The target is an N-acetyltransferase, and the binder is an antibody Fv with a heavy chain (HC) and a light chain (LC).

Target sequence: MQVKQETNEDEGVFFLEENGQRLGEMRYALIDGNEMEIYHTEVAEDQQGKNLGKELIEAGVNYARKSHFKIVPSCTFARATFARNKDYRDVLA

Starting antibody: VH: QVQLVQSGAEVKKPGASVKVSCKAFGYTFSIDNLHWVRQAPGQGLEWVGWIHSKTSFTNYAQKFQGRVTMTRDTSISTAYMELSRLRSDDTAVYYCARKDLREWSFYIWGQGTMVTVSS VL: DIQMTQSPSSVSASVGDRVTIACRASESILEFLNWYQQRPGKAPQLLIYAASNLHSGVPSRFSGSGSGTDFTLTINSLQPEDFATYYCQQYLKEPLTFGGGTKLEIK

Predicted starting complex, target first:
Amino acid sequence: MQVKQETNEDEGVFFLEENGQRLGEMRYALIDGNEMEIYHTEVAEDQQGKNLGKELIEAGVNYARKSHFKIVPSCTFARATFARNKDYRDVLA
Amino acid sequence: QVQLVQSGAEVKKPGASVKVSCKAFGYTFSIDNLHWVRQAPGQGLEWVGWIHSKTSFTNYAQKFQGRVTMTRDTSISTAYMELSRLRSDDTAVYYCARKDLREWSFYIWGQGTMVTVSS
Amino acid sequence: DIQMTQSPSSVSASVGDRVTIACRASESILEFLNWYQQRPGKAPQLLIYAASNLHSGVPSRFSGSGSGTDFTLTINSLQPEDFATYYCQQYLKEPLTFGGGTKLEIK
């Protein structure tokens, strides 16, 4: 299952879906400078424990690396993921 | 330098609605997210919810779902919180507060708006 | 929801005293804890963020410590302006929740 991305100007969403049903999503906004705020992460309740949230964050991290953004992890899951994962420090704002 | 200025005190009857405004001065409105916190007389602080300053995404505490609406008007740097079907236990000072995106803290608060709900 | 429990609910102390206020979370919040000071009739003001970092302009007599579920705010050498109510607040998980407050009164 591949993480997909949709963008609209200064906003976007990374998401996972299967058979047209969204299993998880991560919303972001581009803010001043080269910063990408991750402000909402949500995984369907029946998908909990499958690391989908971390897959979404990792896709965002890879996107930030490629795009030369720094990430501001402002949502619950993103805060915890960045606190526990030193490998993401290169894009932490 | 940076200030949040709220609308004045309100007195309402049970079942009515109230709309509190929060106007930002001294910075661009689109940088940090705006939260609403209330405090009943003599009581502690209770988070109501927030609105994303750029995308208008909102999230509300469960107890306010269906009764609260948070909006913004960037042309006048103003956010609003509307609470409907008021009850006497909604009597409180309502604060808007700017949340720092990096420190995740409420570092600037409005002066508060007293909303009194009495029959 | 994450419940935040503060103790004591009030404390009487004298200028120059050392005061410690406790805050316990119902589940681990890592270091995602803020402390606020509220003086009578005023909005709360940030003291400490991320459990232990002093906000700009906060006197060094304030300190915070802890991680996981147990946190403390310490005021060394209490000053007259420190008589206020203090709140902890977790920000790991929405809804954001506050402790019940600790009222610090002059003895």

The site spans strands bearing Glu35, Glu37 and Tyr39, a helix bearing Arg79, and nearby loops. Antibody residues are marked HC or LC, and unmarked residues are the target's. Numbering is sequential along each chain. Every structure and binding outcome here comes from computation, not measurement. Each design is compared with the baseline, the best antibody so far.

Problem: HC Phe57, in CDR-H2, rests against Arg27, Tyr39 and His40. Would an HC Phe57→Arg variant lose grip on the target?

Solution: Yes, its predicted grip loosens greatly. No reliable pose emerges, but arginine probably suffers from lacking the ring and bringing positive charge near Arg27.

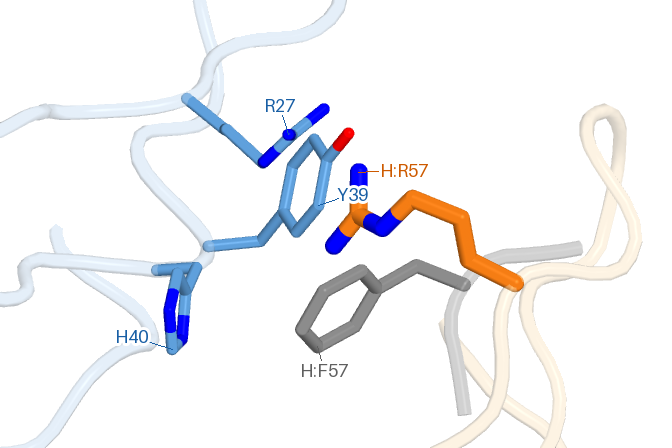
HC Phe57→Arg is laid onto the earlier pose beside Arg27, Tyr39 and His40, with the old side chain gray, the new one orange and target residues blue. Here and below, any dashes link polar atoms that lie close in one sampled model; a bond that most other predictions lack is treated as absent in the text.

Problem: HC His52, in CDR-H2, hydrogen-bonds to Glu37 and lies against it and Tyr39. Would swapping the baseline for HC His52→Trp improve our hit?

Solution: No, a large setback is predicted. The antibody cannot be placed with confidence; the bulkier indole may not fit where histidine bonds to Glu37.

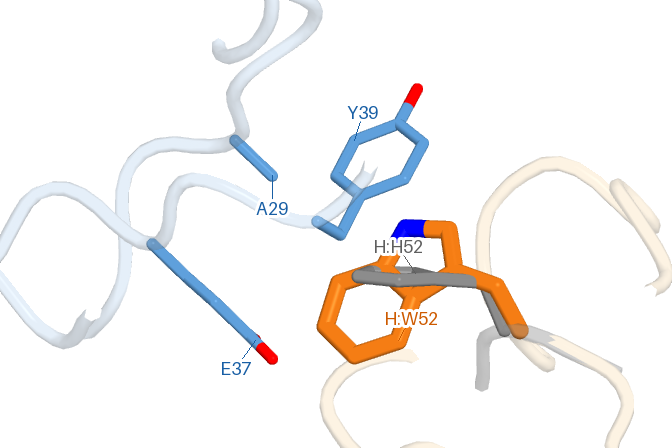
HC His52→Trp is shown with Ala29, Glu37 and Tyr39.

Problem: HC Lys54, in CDR-H2, forms a salt bridge with Asp10. True or false: HC Lys54→Asn changes binding very little.

Solution: False; predicted binding deteriorates. Asparagine only grazes target Ile31, and being short and neutral, it probably forfeits the attraction to Asp10.

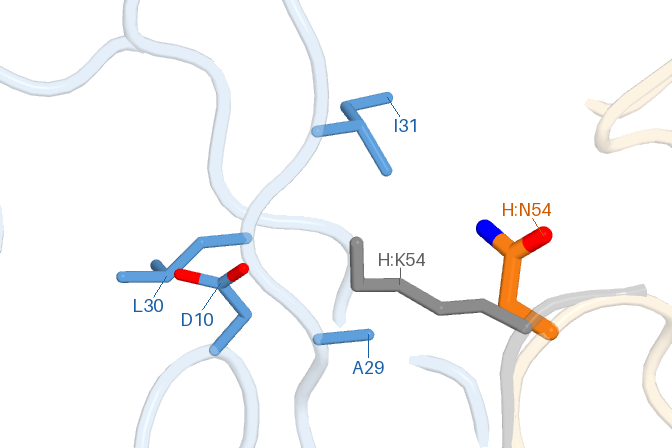
HC Lys54→Asn is shown with Asp10 and Ile31 of the target.

Problem: LC Phe32, in CDR-L1, leans on Ala83 in the helix. Would LC Phe32→Ile loosen the antibody's grip?

Solution: No, the modelled grip stays about the same. Isoleucine makes no lasting contact, and HC Trp104 leaves Pro73 and Ser74, suggesting that these contacts contribute little here. The baseline keeps phenylalanine.

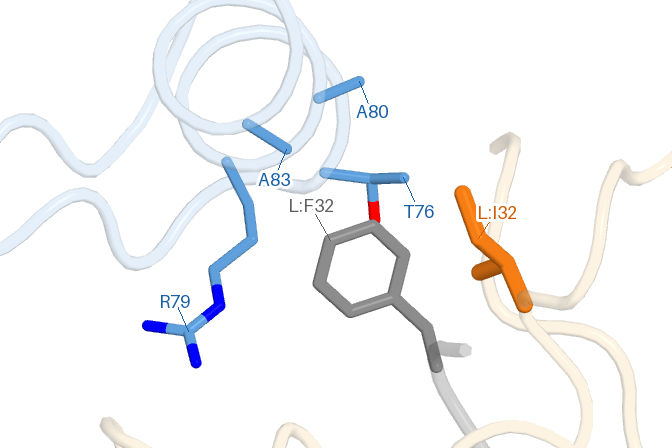
LC Phe32→Ile is shown with Thr76, Arg79, Ala80 and Ala83.

Problem: The ring of HC Phe57 meets Arg27, Tyr39 and His40. Would HC Phe57→Met improve on the baseline?

Solution: No, it is a predicted setback. Methionine keeps Tyr39 and His40 but misses Arg27, while HC Trp50 loses Tyr39 and HC Lys54 gains Ala29. A flexible chain may support this aromatic cluster less well than a flat ring.

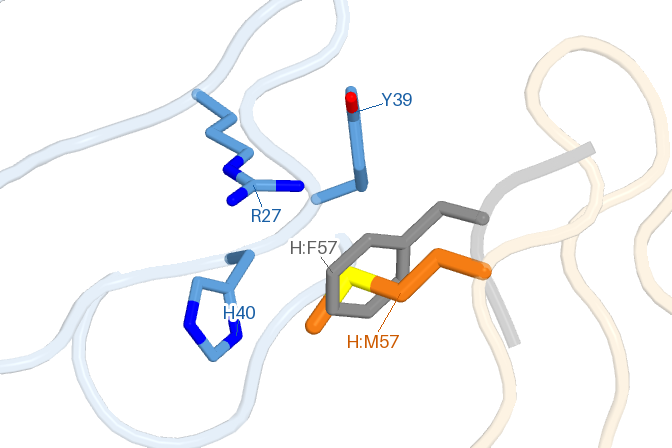
HC Phe57→Met is shown with Arg27, Tyr39 and His40.

Problem: HC Lys54 pairs with Asp10, and HC Leu101, in CDR-H3, touches Glu37. True or false: together, HC Lys54→Arg and HC Leu101→Ile change binding very little.

Solution: True, by prediction, and neither is kept. Arginine trades the salt bridge for a hydrogen bond to the Leu30 backbone and contact with target Ile31. Isoleucine retains Glu37 and adds Val72 and Ser74, and HC Arg102 also reaches Val72. These gains may offset the lost bridge.

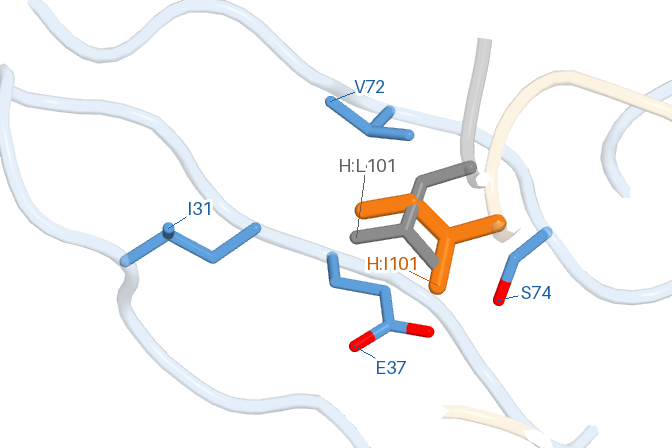
HC Leu101→Ile is shown with Glu37, Val72 and Ser74.

Problem: HC Ile31, in CDR-H1, has no stable contact, while HC Arg102, in CDR-H3, forms a salt bridge with Glu35. Would a design with HC Ile31→Asn and HC Arg102→Tyr lose grip?

Solution: No, its predicted grip tightens, and both substitutions enter the baseline. Asparagine meets target Ile31 and hydrogen-bonds to Asp32. Tyrosine hydrogen-bonds to Glu35 and lies against it and Val72. HC Leu101 gains Val72, while HC Trp104 loses Ser74. Combining hydrogen bonds with packing probably helps, though neither substitution can be credited alone.

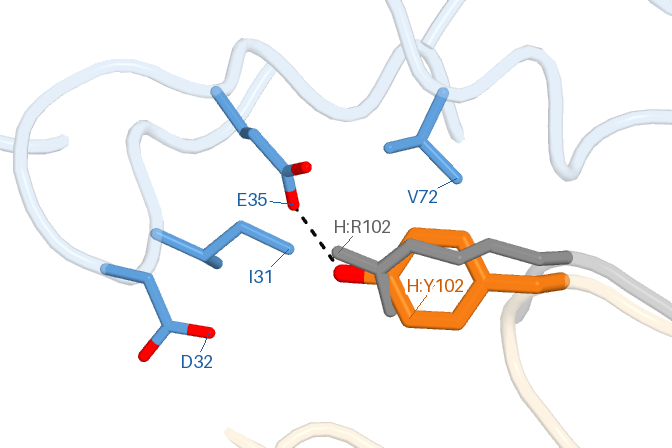
HC Arg102→Tyr is shown with Ile31, Asp32, Glu35 and Val72 of the target.

Problem: HC His52 hydrogen-bonds to Glu37, and nearby HC Thr55 touches Glu11 and hydrogen-bonds to Tyr39. Would adopting HC His52→Val with HC Thr55→Leu improve our hit?

Solution: No, the computed setback is large, and no trustworthy pose results. Neither new side chain can form hydrogen bonds, a plausible cause, but their effects cannot be separated.

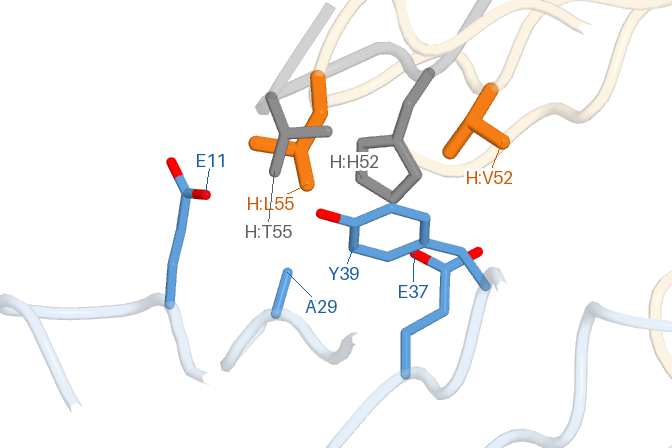
HC His52→Val and HC Thr55→Leu are shown with Glu11, Glu37 and Tyr39.

Problem: HC Phe57 contacts Arg27, Tyr39 and His40. True or false: HC Phe57→Tyr makes little difference to binding.

Solution: False; modelled binding weakens. Tyrosine keeps those partners and adds a hydrogen bond to His40, while HC Trp104 shifts from Pro73 to Ser74. The contacts do not explain the decline.

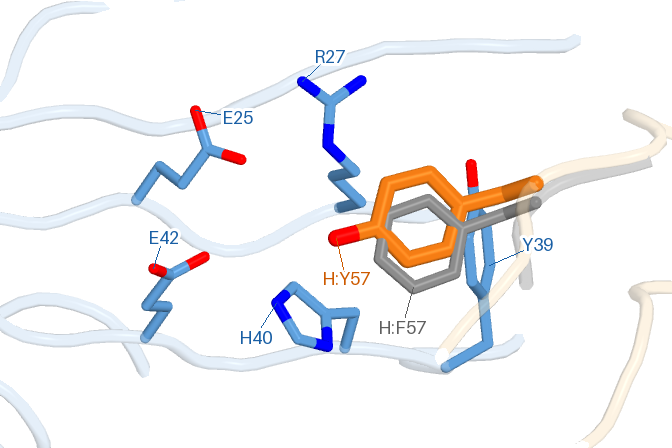
HC Phe57→Tyr is shown with Arg27, Tyr39 and His40.

Problem: HC Tyr102 hydrogen-bonds to Glu35 and sits against Val72. Would the HC Tyr102→Asn variant hold the target less firmly?

Solution: Yes, its grip is expected to loosen. Asparagine makes only a backbone hydrogen bond to Arg79, and LC Tyr91 loses its own. HC Trp104 gains contacts with Ser74 and Thr76, apparently too little to replace tyrosine's interactions.

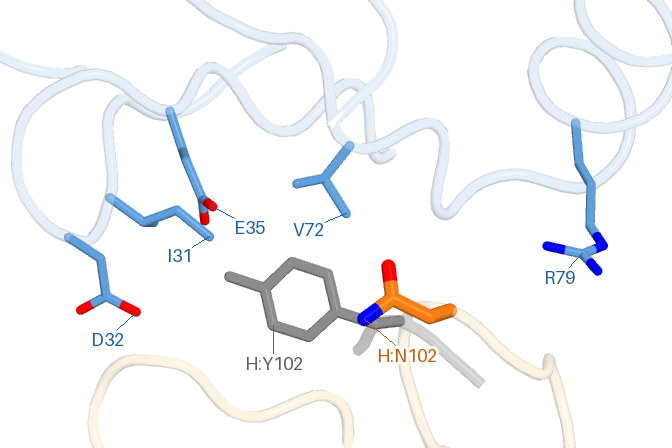
HC Tyr102→Asn is shown with Glu35, Val72 and Arg79.

Problem: LC Leu92, in CDR-L3, just brushes Thr76 and Ala80. Would trading the baseline for LC Leu92→Tyr improve our hit?

Solution: Yes, an improvement is predicted, and it is carried forward. Tyrosine settles against Ala80 and hydrogen-bonds to Arg84, probably anchoring the helix better. Elsewhere, HC Lys99 no longer sits near the like-charged Arg79, while HC Asn31 loses its bond to Asp32 and HC Lys54 its packing against Asp10.

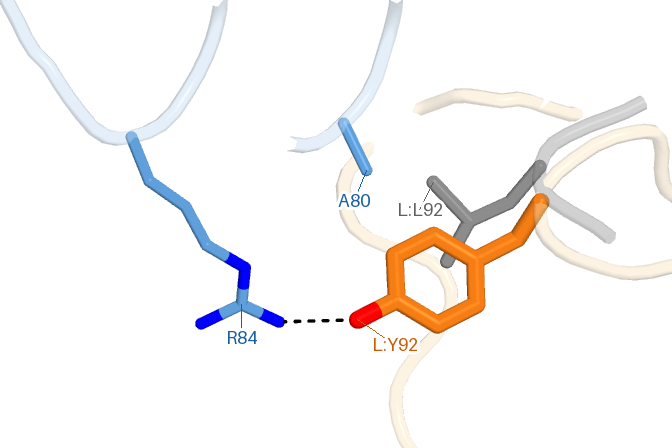
LC Leu92→Tyr is shown with Ala80 and Arg84.

Problem: HC Asn33, in CDR-H1, hydrogen-bonds to Glu37. True or false: HC Asn33→His leaves binding nearly unchanged.

Solution: False; computed binding deteriorates. Histidine bonds to both Glu37 and Ser74, and HC Trp104 gains Ser74, Cys75 and Thr76, but HC Leu101 loses Glu37. The larger side chain may displace CDR-H3, though the contacts give no clear explanation.

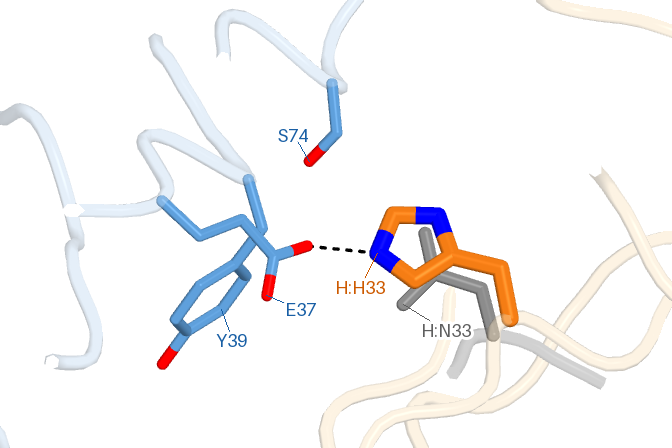
HC Asn33→His is shown with Glu37, Tyr39 and Ser74.

Problem: HC Tyr102 touches Val72 and hydrogen-bonds to Glu35 and, through its backbone, Arg79. LC Tyr92 engages Ala80 and Arg84. Would HC Tyr102→Phe with LC Tyr92→Glu cost the antibody grip?

Solution: Yes, the predicted grip loosens sharply. Phenylalanine retains only Val72. Glutamate turns to Arg79 with a salt bridge and a backbone hydrogen bond; LC Tyr91 also bonds to Arg79, and LC Phe32 loses Ala83. Losing the tyrosines' bonds to Glu35 and Arg84 may be responsible, in unknown shares.

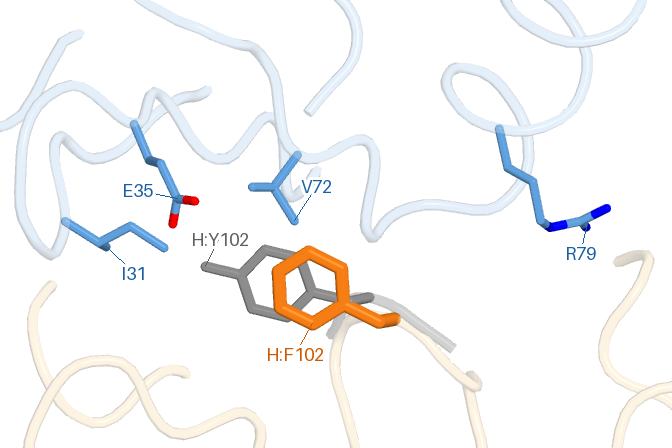
HC Tyr102→Phe is shown with Glu35, Val72 and Arg79.

Problem: HC Trp104, in CDR-H3, hydrogen-bonds to the Ser74 backbone and rests on Arg79. Would switching to HC Trp104→Met improve our hit?

Solution: Yes, predicted binding improves, and this becomes the baseline. Methionine nestles against Ser74 and Arg79 without the hydrogen bond. Its long, flexible chain may fit between loop and helix more easily.

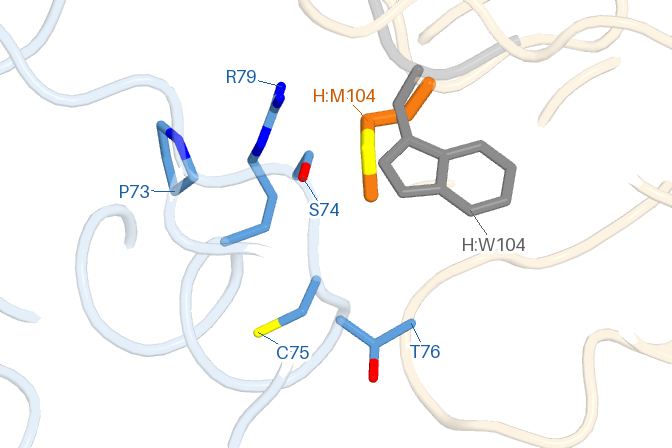
HC Trp104→Met is shown with Pro73, Ser74, Thr76 and Arg79.

Problem: HC Met104 touches Ser74 and Arg79. True or false: HC Met104→Val changes binding very little.

Solution: False; modelled binding deteriorates greatly. Valine keeps Arg79 but loses Ser74, and is probably too short and branched to fill the space.

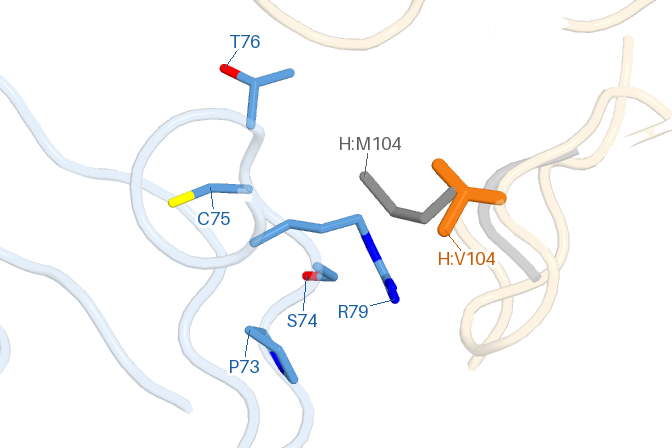
HC Met104→Val is shown with Pro73, Ser74, Thr76 and Arg79.

The best design carries HC Ile31→Asn, HC Arg102→Tyr, HC Trp104→Met and LC Leu92→Tyr. It is predicted to bind far better than the starting antibody, with a confidently modelled interface.

Final antibody: VH: QVQLVQSGAEVKKPGASVKVSCKAFGYTFSNDNLHWVRQAPGQGLEWVGWIHSKTSFTNYAQKFQGRVTMTRDTSISTAYMELSRLRSDDTAVYYCARKDLYEMSFYIWGQGTMVTVSS VL: DIQMTQSPSSVSASVGDRVTIACRASESILEFLNWYQQRPGKAPQLLIYAASNLHSGVPSRFSGSGSGTDFTLTINSLQPEDFATYYCQQYYKEPLTFGGGTKLEIK

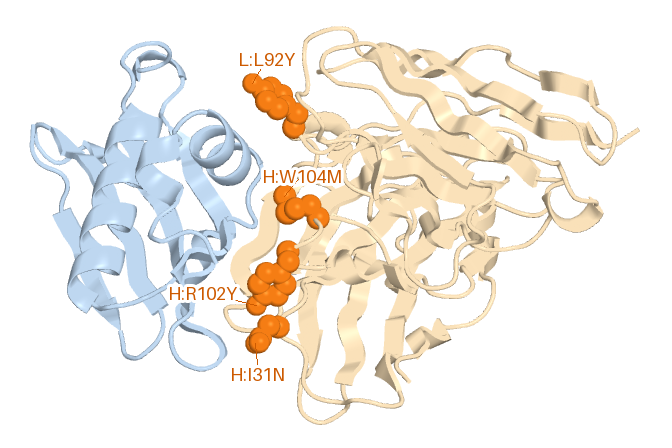
The final complex shows the target in pale blue and the antibody in pale orange, with side chains that differ from the start as orange spheres.

Along the strands, the predictions favor hydrogen-bond donors facing the acids: HC Asn33 and HC His52 at Glu37, and the jointly introduced HC Asn31 and HC Tyr102 at Asp32 and Glu35. Around Tyr39, they favor a plain phenyl ring at HC 57, alongside HC Trp50 and HC Thr55. A long, positive side chain appears to suit HC 54, near Asp10.

Toward the helix, they favor flexible methionine at HC 104, between Ser74 and Arg79, and tyrosine at LC 92, reaching Ala80 and Arg84.

They argue against enlarging HC 33 or HC 52, making HC 52 and HC 55 both nonpolar, replacing HC Phe57, removing both new tyrosines, or putting short side chains at HC 54, HC 102 or HC 104. An extra hydrogen bond or salt bridge does not by itself ensure better predicted binding.